# Side-chain changes in a minibinder against a CRM domain protein

The starting design was a 94-residue minibinder modelled against a CRM domain-containing protein from Coriobacteriia. All structures and binding changes described here were predicted by computation, and none was confirmed by measurement.

Target sequence: MALTGAQVKQLRSMAHHLNPAIIIGKSDINEGTVEQTVAYLEKHELVKCSVLDGSSLSAREAAEELAERCHAEVVQVIGRKFSLYRESSRKDIEKIKLV

Starting design: SEELEKAAQEIQNYLDQGKDYALAGSMSEDDVLENRDYVEDPFKDFEAFLEFVRTEFPELLEKAEAAFAVHEAGVAIHRARAEEVRRRKAARNQ

Predicted starting complex, target first:
């Protein structure tokens, strides 16, 4: 699902206050990374990720790969950080109300 | 205390943001332009936070001031890069 420009701006503002929950190091993105990210997205819908120097991936490369494998949208890539959004399938959480 | 630890963590978050902003030269032109408004907005919040630290957690003030300097420098680097990219794209269309 494609996000509008206004929705992306909203999500970037929210992501500013997050600490990285997913750390991408020398192993790059493996199945454990994908599973951890999907679980986080199902509970929170927005995740900030950090790419360490040991990774062979740039932040943009990591964002594109992880978003594809998690069926998520890339919200922001800045420096060595990126954020992803995916609407949760759960009905028992407080979902982000996109503008 | 829990409040002190939260303040220290927030100082670290602002420091890391500044370091990320300083990497604007290695970011794609599209990413730099997309982040322009975002980088401007958070800078104002950090100034308010620095005043909070000065008042409530003076023992963290030196660390907070160092993080502010890094954050401010990173914002300046990112802003300059965004302006350079905008100028280059305008010249390319002529």
């Amino acid at each position: 699902m494609a996000l509008t420009g206004a929705q992306v701006k909203q999500l970037r503002s929210m992501a500013h206050h997050l600490n990285p929950a997913i750390i991408i190091g020398k192993s790059d993105i493996n199945e454990g990374t994908v599973e951890q990210t999907v679980a986080y997205l199902e509970k929170h819908e927005l995740v900030k990720c950090s790419v360490l120097d040991g990774s062979s991936l740039s932040a943009r490369e990591a964002a594109e790969e992880l978003a594809e494998r998690c069926h998520a949208e890339v919200v922001q890539v800045i420096g060595r950080k990126f954020s992803l959004y995916r609407e949760s399938s759960r009905k028992d959480i407080e979902k982000i109300k996109l503008v | 205390s829990e409040e002190l630890e939260k303040a220290a963590q927030e100082i670290q978050n602002y420091l890391d943001q500044g370091k990320d902003y300083a990497l604007a030269g290695s970011m794609s032109e599209d990413d730099v332009l997309e982040n322009r408004d975002y980088v401007e907005d958070p800078f104002k919040d950090f100034e308010a936070f620095l005043e909070f630290v000065r008042t409530e957690f003076p023992e963290l003030l030196e660390k907070a001031e160092a993080a502010f300097a890094v954050h401010e420098a990173g914002v300046a680097i990112h802003r300059a890069r965004a302006e350079e990219v905008r100028r280059r794209k305008a010249a390319r269309n002529q």

Two binder helices formed the interface. On helix 1, Q17 hydrogen-bonded to target H16, while D20 and L23 met the target's G79–R80 loop and D20 paired with target K81. Binder Y21 and the loop residue M27 rested against I78 on a target strand.

On helix 2, D31 and E34 formed salt bridges with target R60 and R12, respectively. Binder N35 hydrogen-bonded to the strand, and Y38 and P42 leaned on the target helix carrying H16.

Each step was made from, and compared with, the best design so far, called the working design.

## Step 1: D31N

Predicted affinity after D31N stood far below that of the working design. The aspartate had paired with target R60 and touched target V77. Asparagine has nearly the same shape but no charge, and the variant could not be placed reliably, suggesting that the charge mattered. D31 stayed.

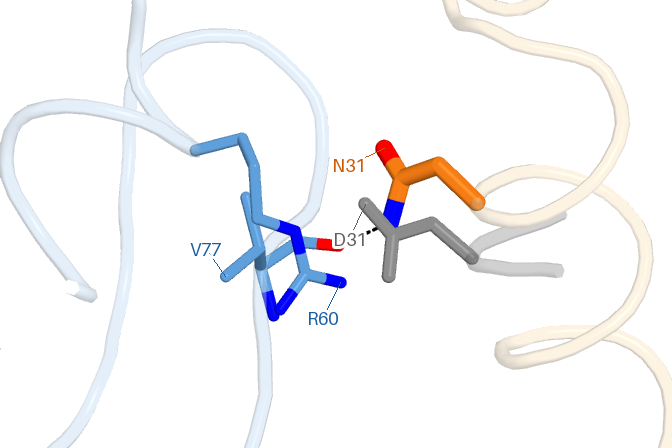
D31N near target R60 and V77, with the old side chain gray, the new one orange and target residues blue. The close-ups each come from a single predicted structure, whose polar contacts are dashed; the text goes by what most predictions agree on, which may be fewer bonds.

## Step 2: D31L

D31L sent predicted binding sharply down and was dropped. Leucine could in principle lie against target V77, but it offers nothing to the charge of target R60. Again, no trustworthy binding arrangement emerged.

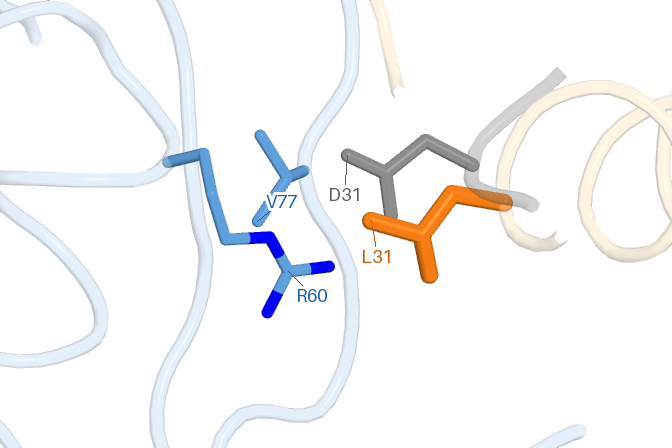
D31L laid onto the earlier design's pose, beside target R60 and V77.

## Step 3: D20E

Introduced into this binder, D20E was a setback for predicted binding. Glutamate preserved the salt bridge to target K81, the hydrogen bond to the backbone of target R80 and the surrounding packing. The contacts therefore did not explain the loss. D20 was retained.

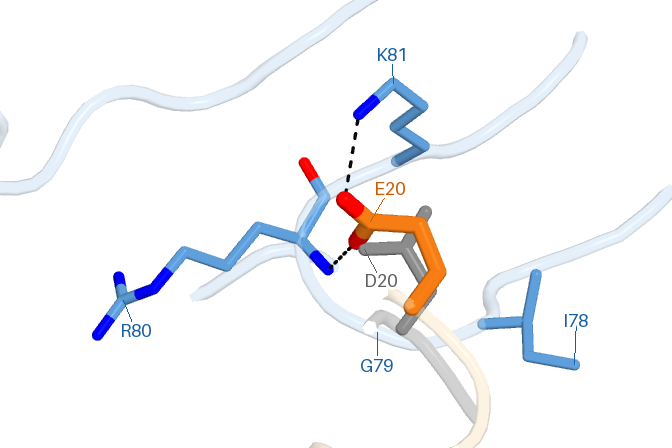
D20E beside target I78, G79, R80 and K81.

## Step 4: L23V

With L23V, the binder was predicted to hold the target less firmly. Leucine had lain against target G79 and R80, whereas the shorter valine reached only G79. The lost reach probably outweighed gains elsewhere, including a hydrogen bond from binder N13 to target N19. Leucine stayed.

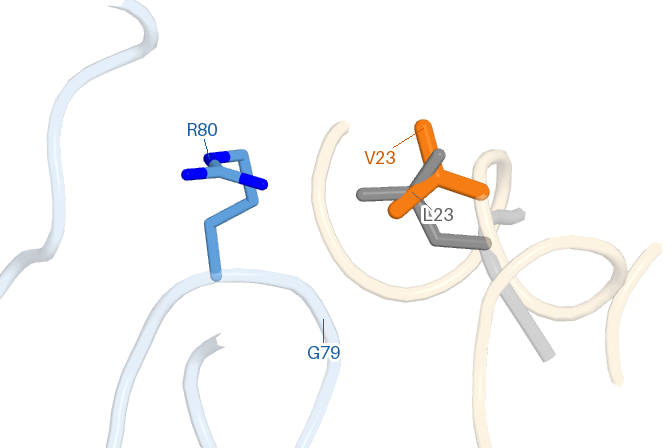
L23V beside target G79 and R80.

## Step 5: N13H and E34D

Computed affinity after N13H and E34D stood far above that of the working design, and both were carried forward. On helix 1, N13 had only grazed target H16, L18 and N19, but histidine hydrogen-bonded to the H16 backbone. At binder position 34, the shorter acid preserved the salt bridge and backbone hydrogen bond with target R12. Either mutation, or both, could have supplied the gain.

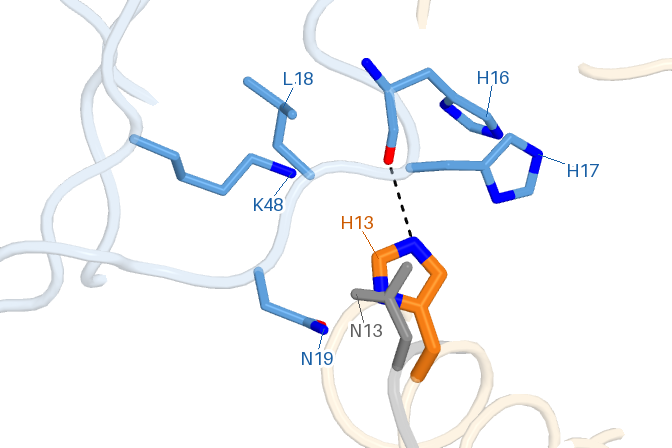
N13H among target H16, H17, L18, N19 and K48.

## Step 6: D20N and D34E

D20N with D34E lowered predicted affinity, and neither was kept. Binder N20 added a hydrogen bond to the backbone of target I78 but gave up the salt bridge with K81. Binder E34 still paired with target R12, though without the backbone hydrogen bond. Contacts from binder L23 and Y38 also fell away, so no single cause could be assigned.

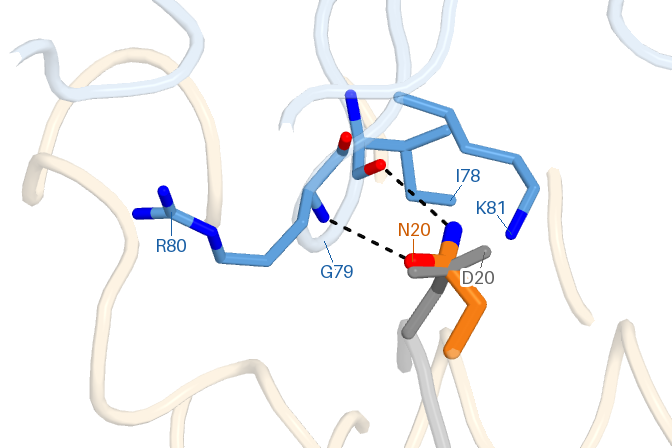
D20N beside target I78, G79, R80 and K81.

## Step 7: Y38G

Y38G set modelled binding back and was discarded. The tyrosine had spanned target R12, H16, Q76 and I78 and hydrogen-bonded to H16. Glycine, lacking a side chain, scarcely reached H16. Losing a ring that covered both helix and strand was the likely cost, and glycine also tends to destabilize helices.

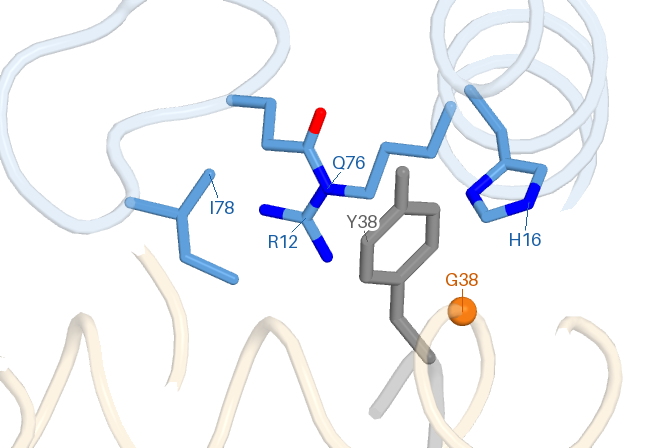
Y38G facing target R12, H16, Q76 and I78.

## Step 8: S26E

With S26E, the binder was expected to hold the target about as firmly as before. The helix 1 serine had made no lasting contact, while glutamate formed a salt bridge with target R80. Such a pair may barely repay the cost of displacing water from its charges. S26E was not adopted.

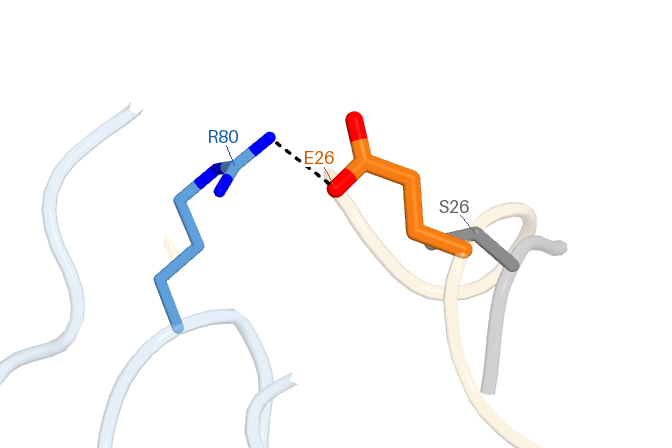
S26E beside target R80.

## Step 9: M27I

Predicted affinity after M27I fell far below that of the working design. Methionine had reached from the binder's loop to target I78, but isoleucine only brushed V77, I78 and G79. Both are hydrophobic, so methionine's length and flexibility probably made the difference. M27 remained.

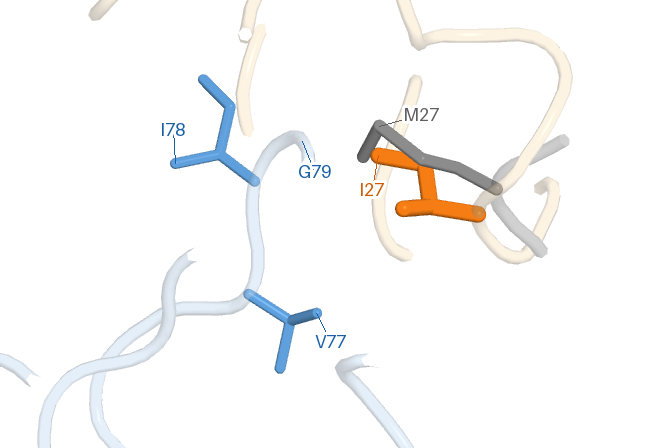
M27I near target V77, I78 and G79.

## Step 10: D31Y

D31Y brought a steep drop in computed affinity and was set aside. A bulky neutral ring replaced the acid that had paired with target R60, and the binder's placement became uncertain. Amide, aliphatic and aromatic replacements had now fared alike, pointing to a need for negative charge.

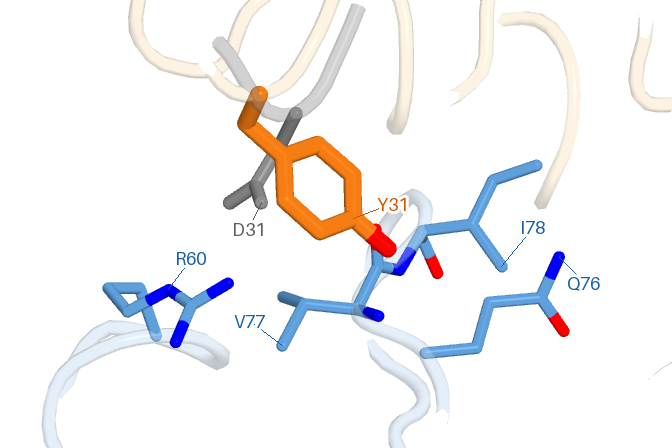
D31Y laid onto the earlier design's pose, with target R60, Q76, V77 and I78.

## Step 11: P42Q

Introduced into helix 2, P42Q was a large improvement for predicted binding and joined the working design. Proline had by then no persistent target contact, whereas glutamine hydrogen-bonded to target H16. Binder Y38 released that histidine, and binder Y14 settled against it. Binder E10 also gained a hydrogen bond to target H17, and M27 reached target G79.

The gain may have come from this rearrangement, from relieving the helix of a proline, or from both.

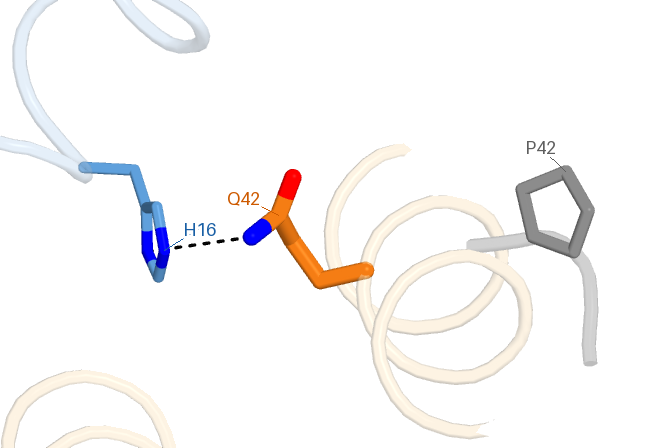
P42Q beside target H16, with the old binder laid onto the new pose.

## Step 12: R54K

With R54K, the modelled binder held the target about as firmly. Neither basic residue made sustained contact with the target from this part of helix 2, which fitted the neutral result. R54 was left in place.

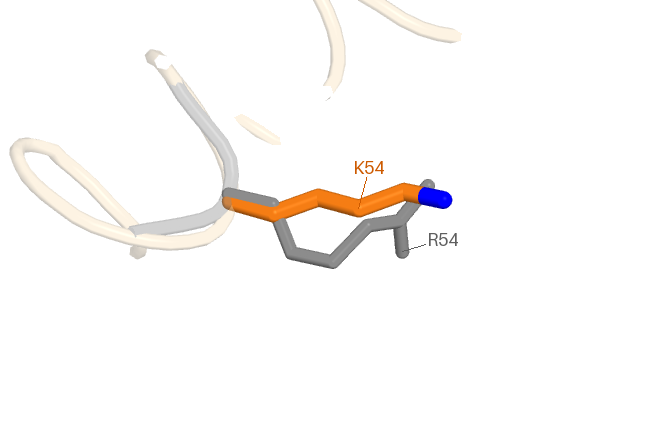
R54K, with no target residue close enough to be drawn.

## Step 13: Q17E

Predicted affinity after Q17E stood above that of the working design, and the mutation was kept. Both side chains hydrogen-bonded to target H16, and binder Y38 lost its contact with target I78, so the contacts gave no clear explanation. An acid may simply have suited this target's many basic residues.

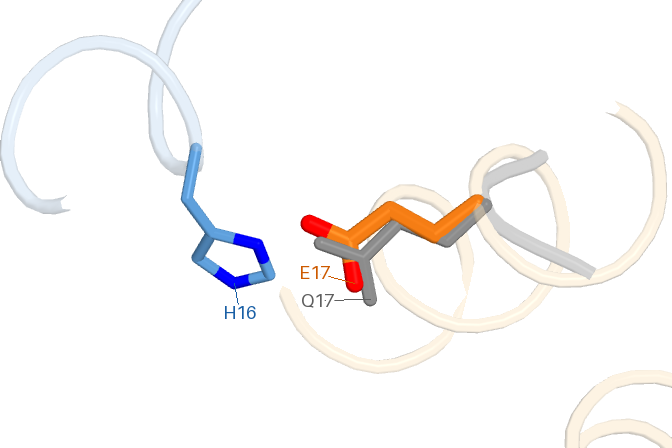
Q17E beside target H16.

## Step 14: Y14E and L23V

Together, Y14E and L23V moved predicted affinity down and were not retained. Binder E14 hydrogen-bonded to target H16 in place of the ring's packing, and V23 again fell short of target R80. Binder E10 and E17 lost their hydrogen bonds to the target histidines, although E17 paired with target K48 and Y38 returned to H16. L23V had been unfavorable alone, leaving the effect of Y14E unresolved.

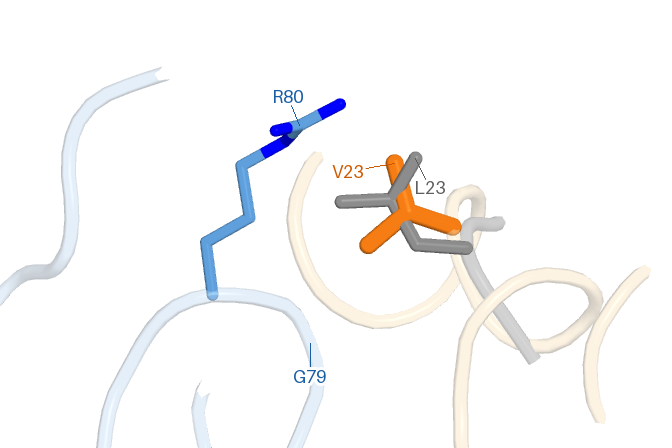
L23V next to target G79 and R80.

## Step 15: N35M

N35M was a major setback for computed binding and was rejected. Asparagine had hydrogen-bonded to target Q76 and the backbone of V77, while methionine preserved only the packing against I78. Binder D20 also lost contact with the target loop. Hydrophobic contact apparently could not replace a small amide's bonds to the strand.

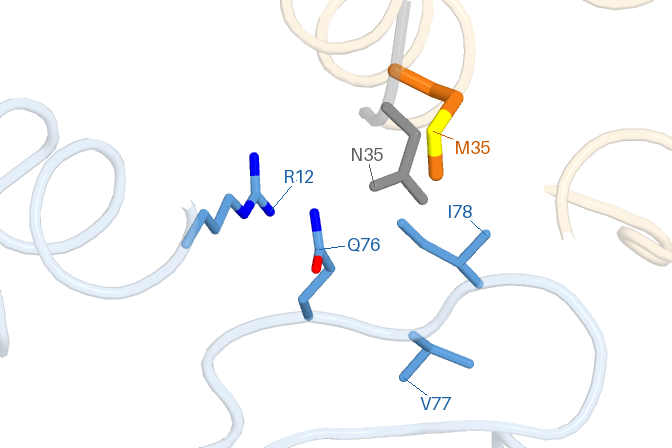
N35M among target R12, Q76, V77 and I78.

## Step 16: N35F and Q42M

With N35F and Q42M, the binder was predicted to hold the target far less firmly, and both were dropped. F35 lay against target R12, Q76, V77 and I78, and M42 against target H16, but the hydrogen bonds from both positions vanished. This agreed with the result for N35M, though the cost could not be divided between the mutations.

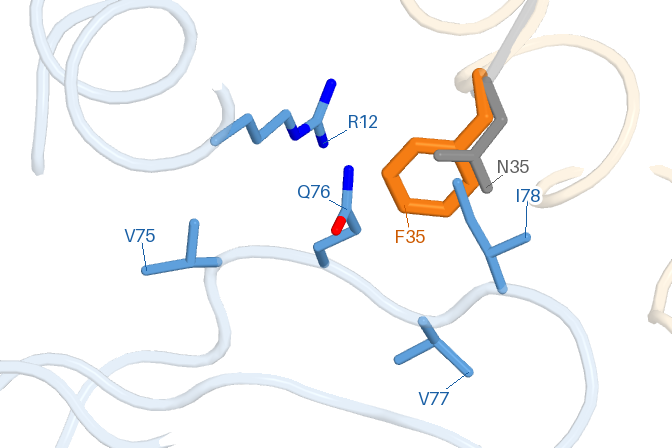
N35F among target R12, V75, Q76, V77 and I78.

## Step 17: A22M and L23E

Computed affinity after A22M and L23E stood roughly level with that of the working design, so neither was adopted. Binder position 22 had no stable target contact before or after. E23 preserved leucine's packing against target G79 and R80 and added a salt bridge to R80, while binder D20 lost its contacts with that loop. These changes may have cancelled out.

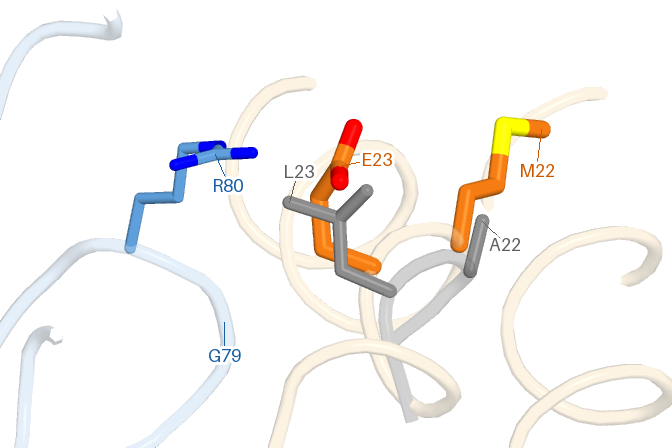
L23E and A22M with target G79 and R80.

## The final design and what the target favors

The best design carried N13H, Q17E, E34D and P42Q. It ranked far above the start in predicted binding, and its interface was modelled with confidence.

Final design: SEELEKAAQEIQHYLDEGKDYALAGSMSEDDVLDNRDYVEDQFKDFEAFLEFVRTEFPELLEKAEAAFAVHEAGVAIHRARAEEVRRRKAARNQ

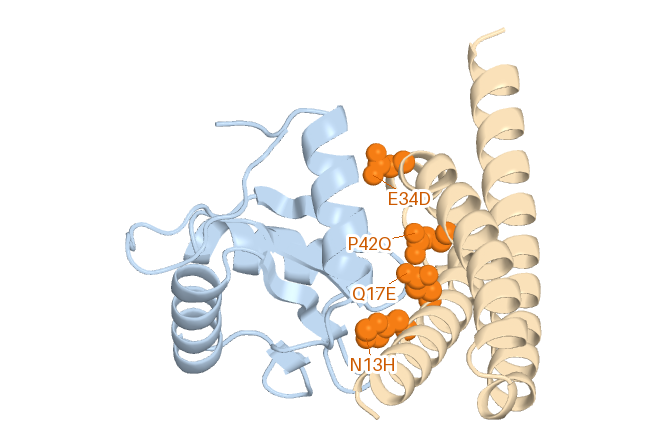
The final complex, with the target pale blue, the binder pale orange and side chains that differ from the start as orange spheres.

The predictions favored binder acids facing the target's basic residues, above all D31 opposite R60. Binder D20, D34 and D41 likewise met target K81, R12 and K9, although D41 was never varied. Extra salt bridges did not guarantee a gain.

Along the target's strand and loop, the predictions favored a small hydrogen-bonding amide at binder position 35, a long flexible hydrophobic chain at 27, tyrosine's bulk at 38 and enough reach at 23 to meet target R80. Around target H16 and H17, they favored the polar binder residues Q42 and E17, alongside E10, H13 and Y14.

The changes to avoid, by these predictions, were removing the charge at binder position 31, making 35 hydrophobic, putting shorter β-branched residues at 23 or 27, lengthening the acid at 20 and stripping the side chain from 38.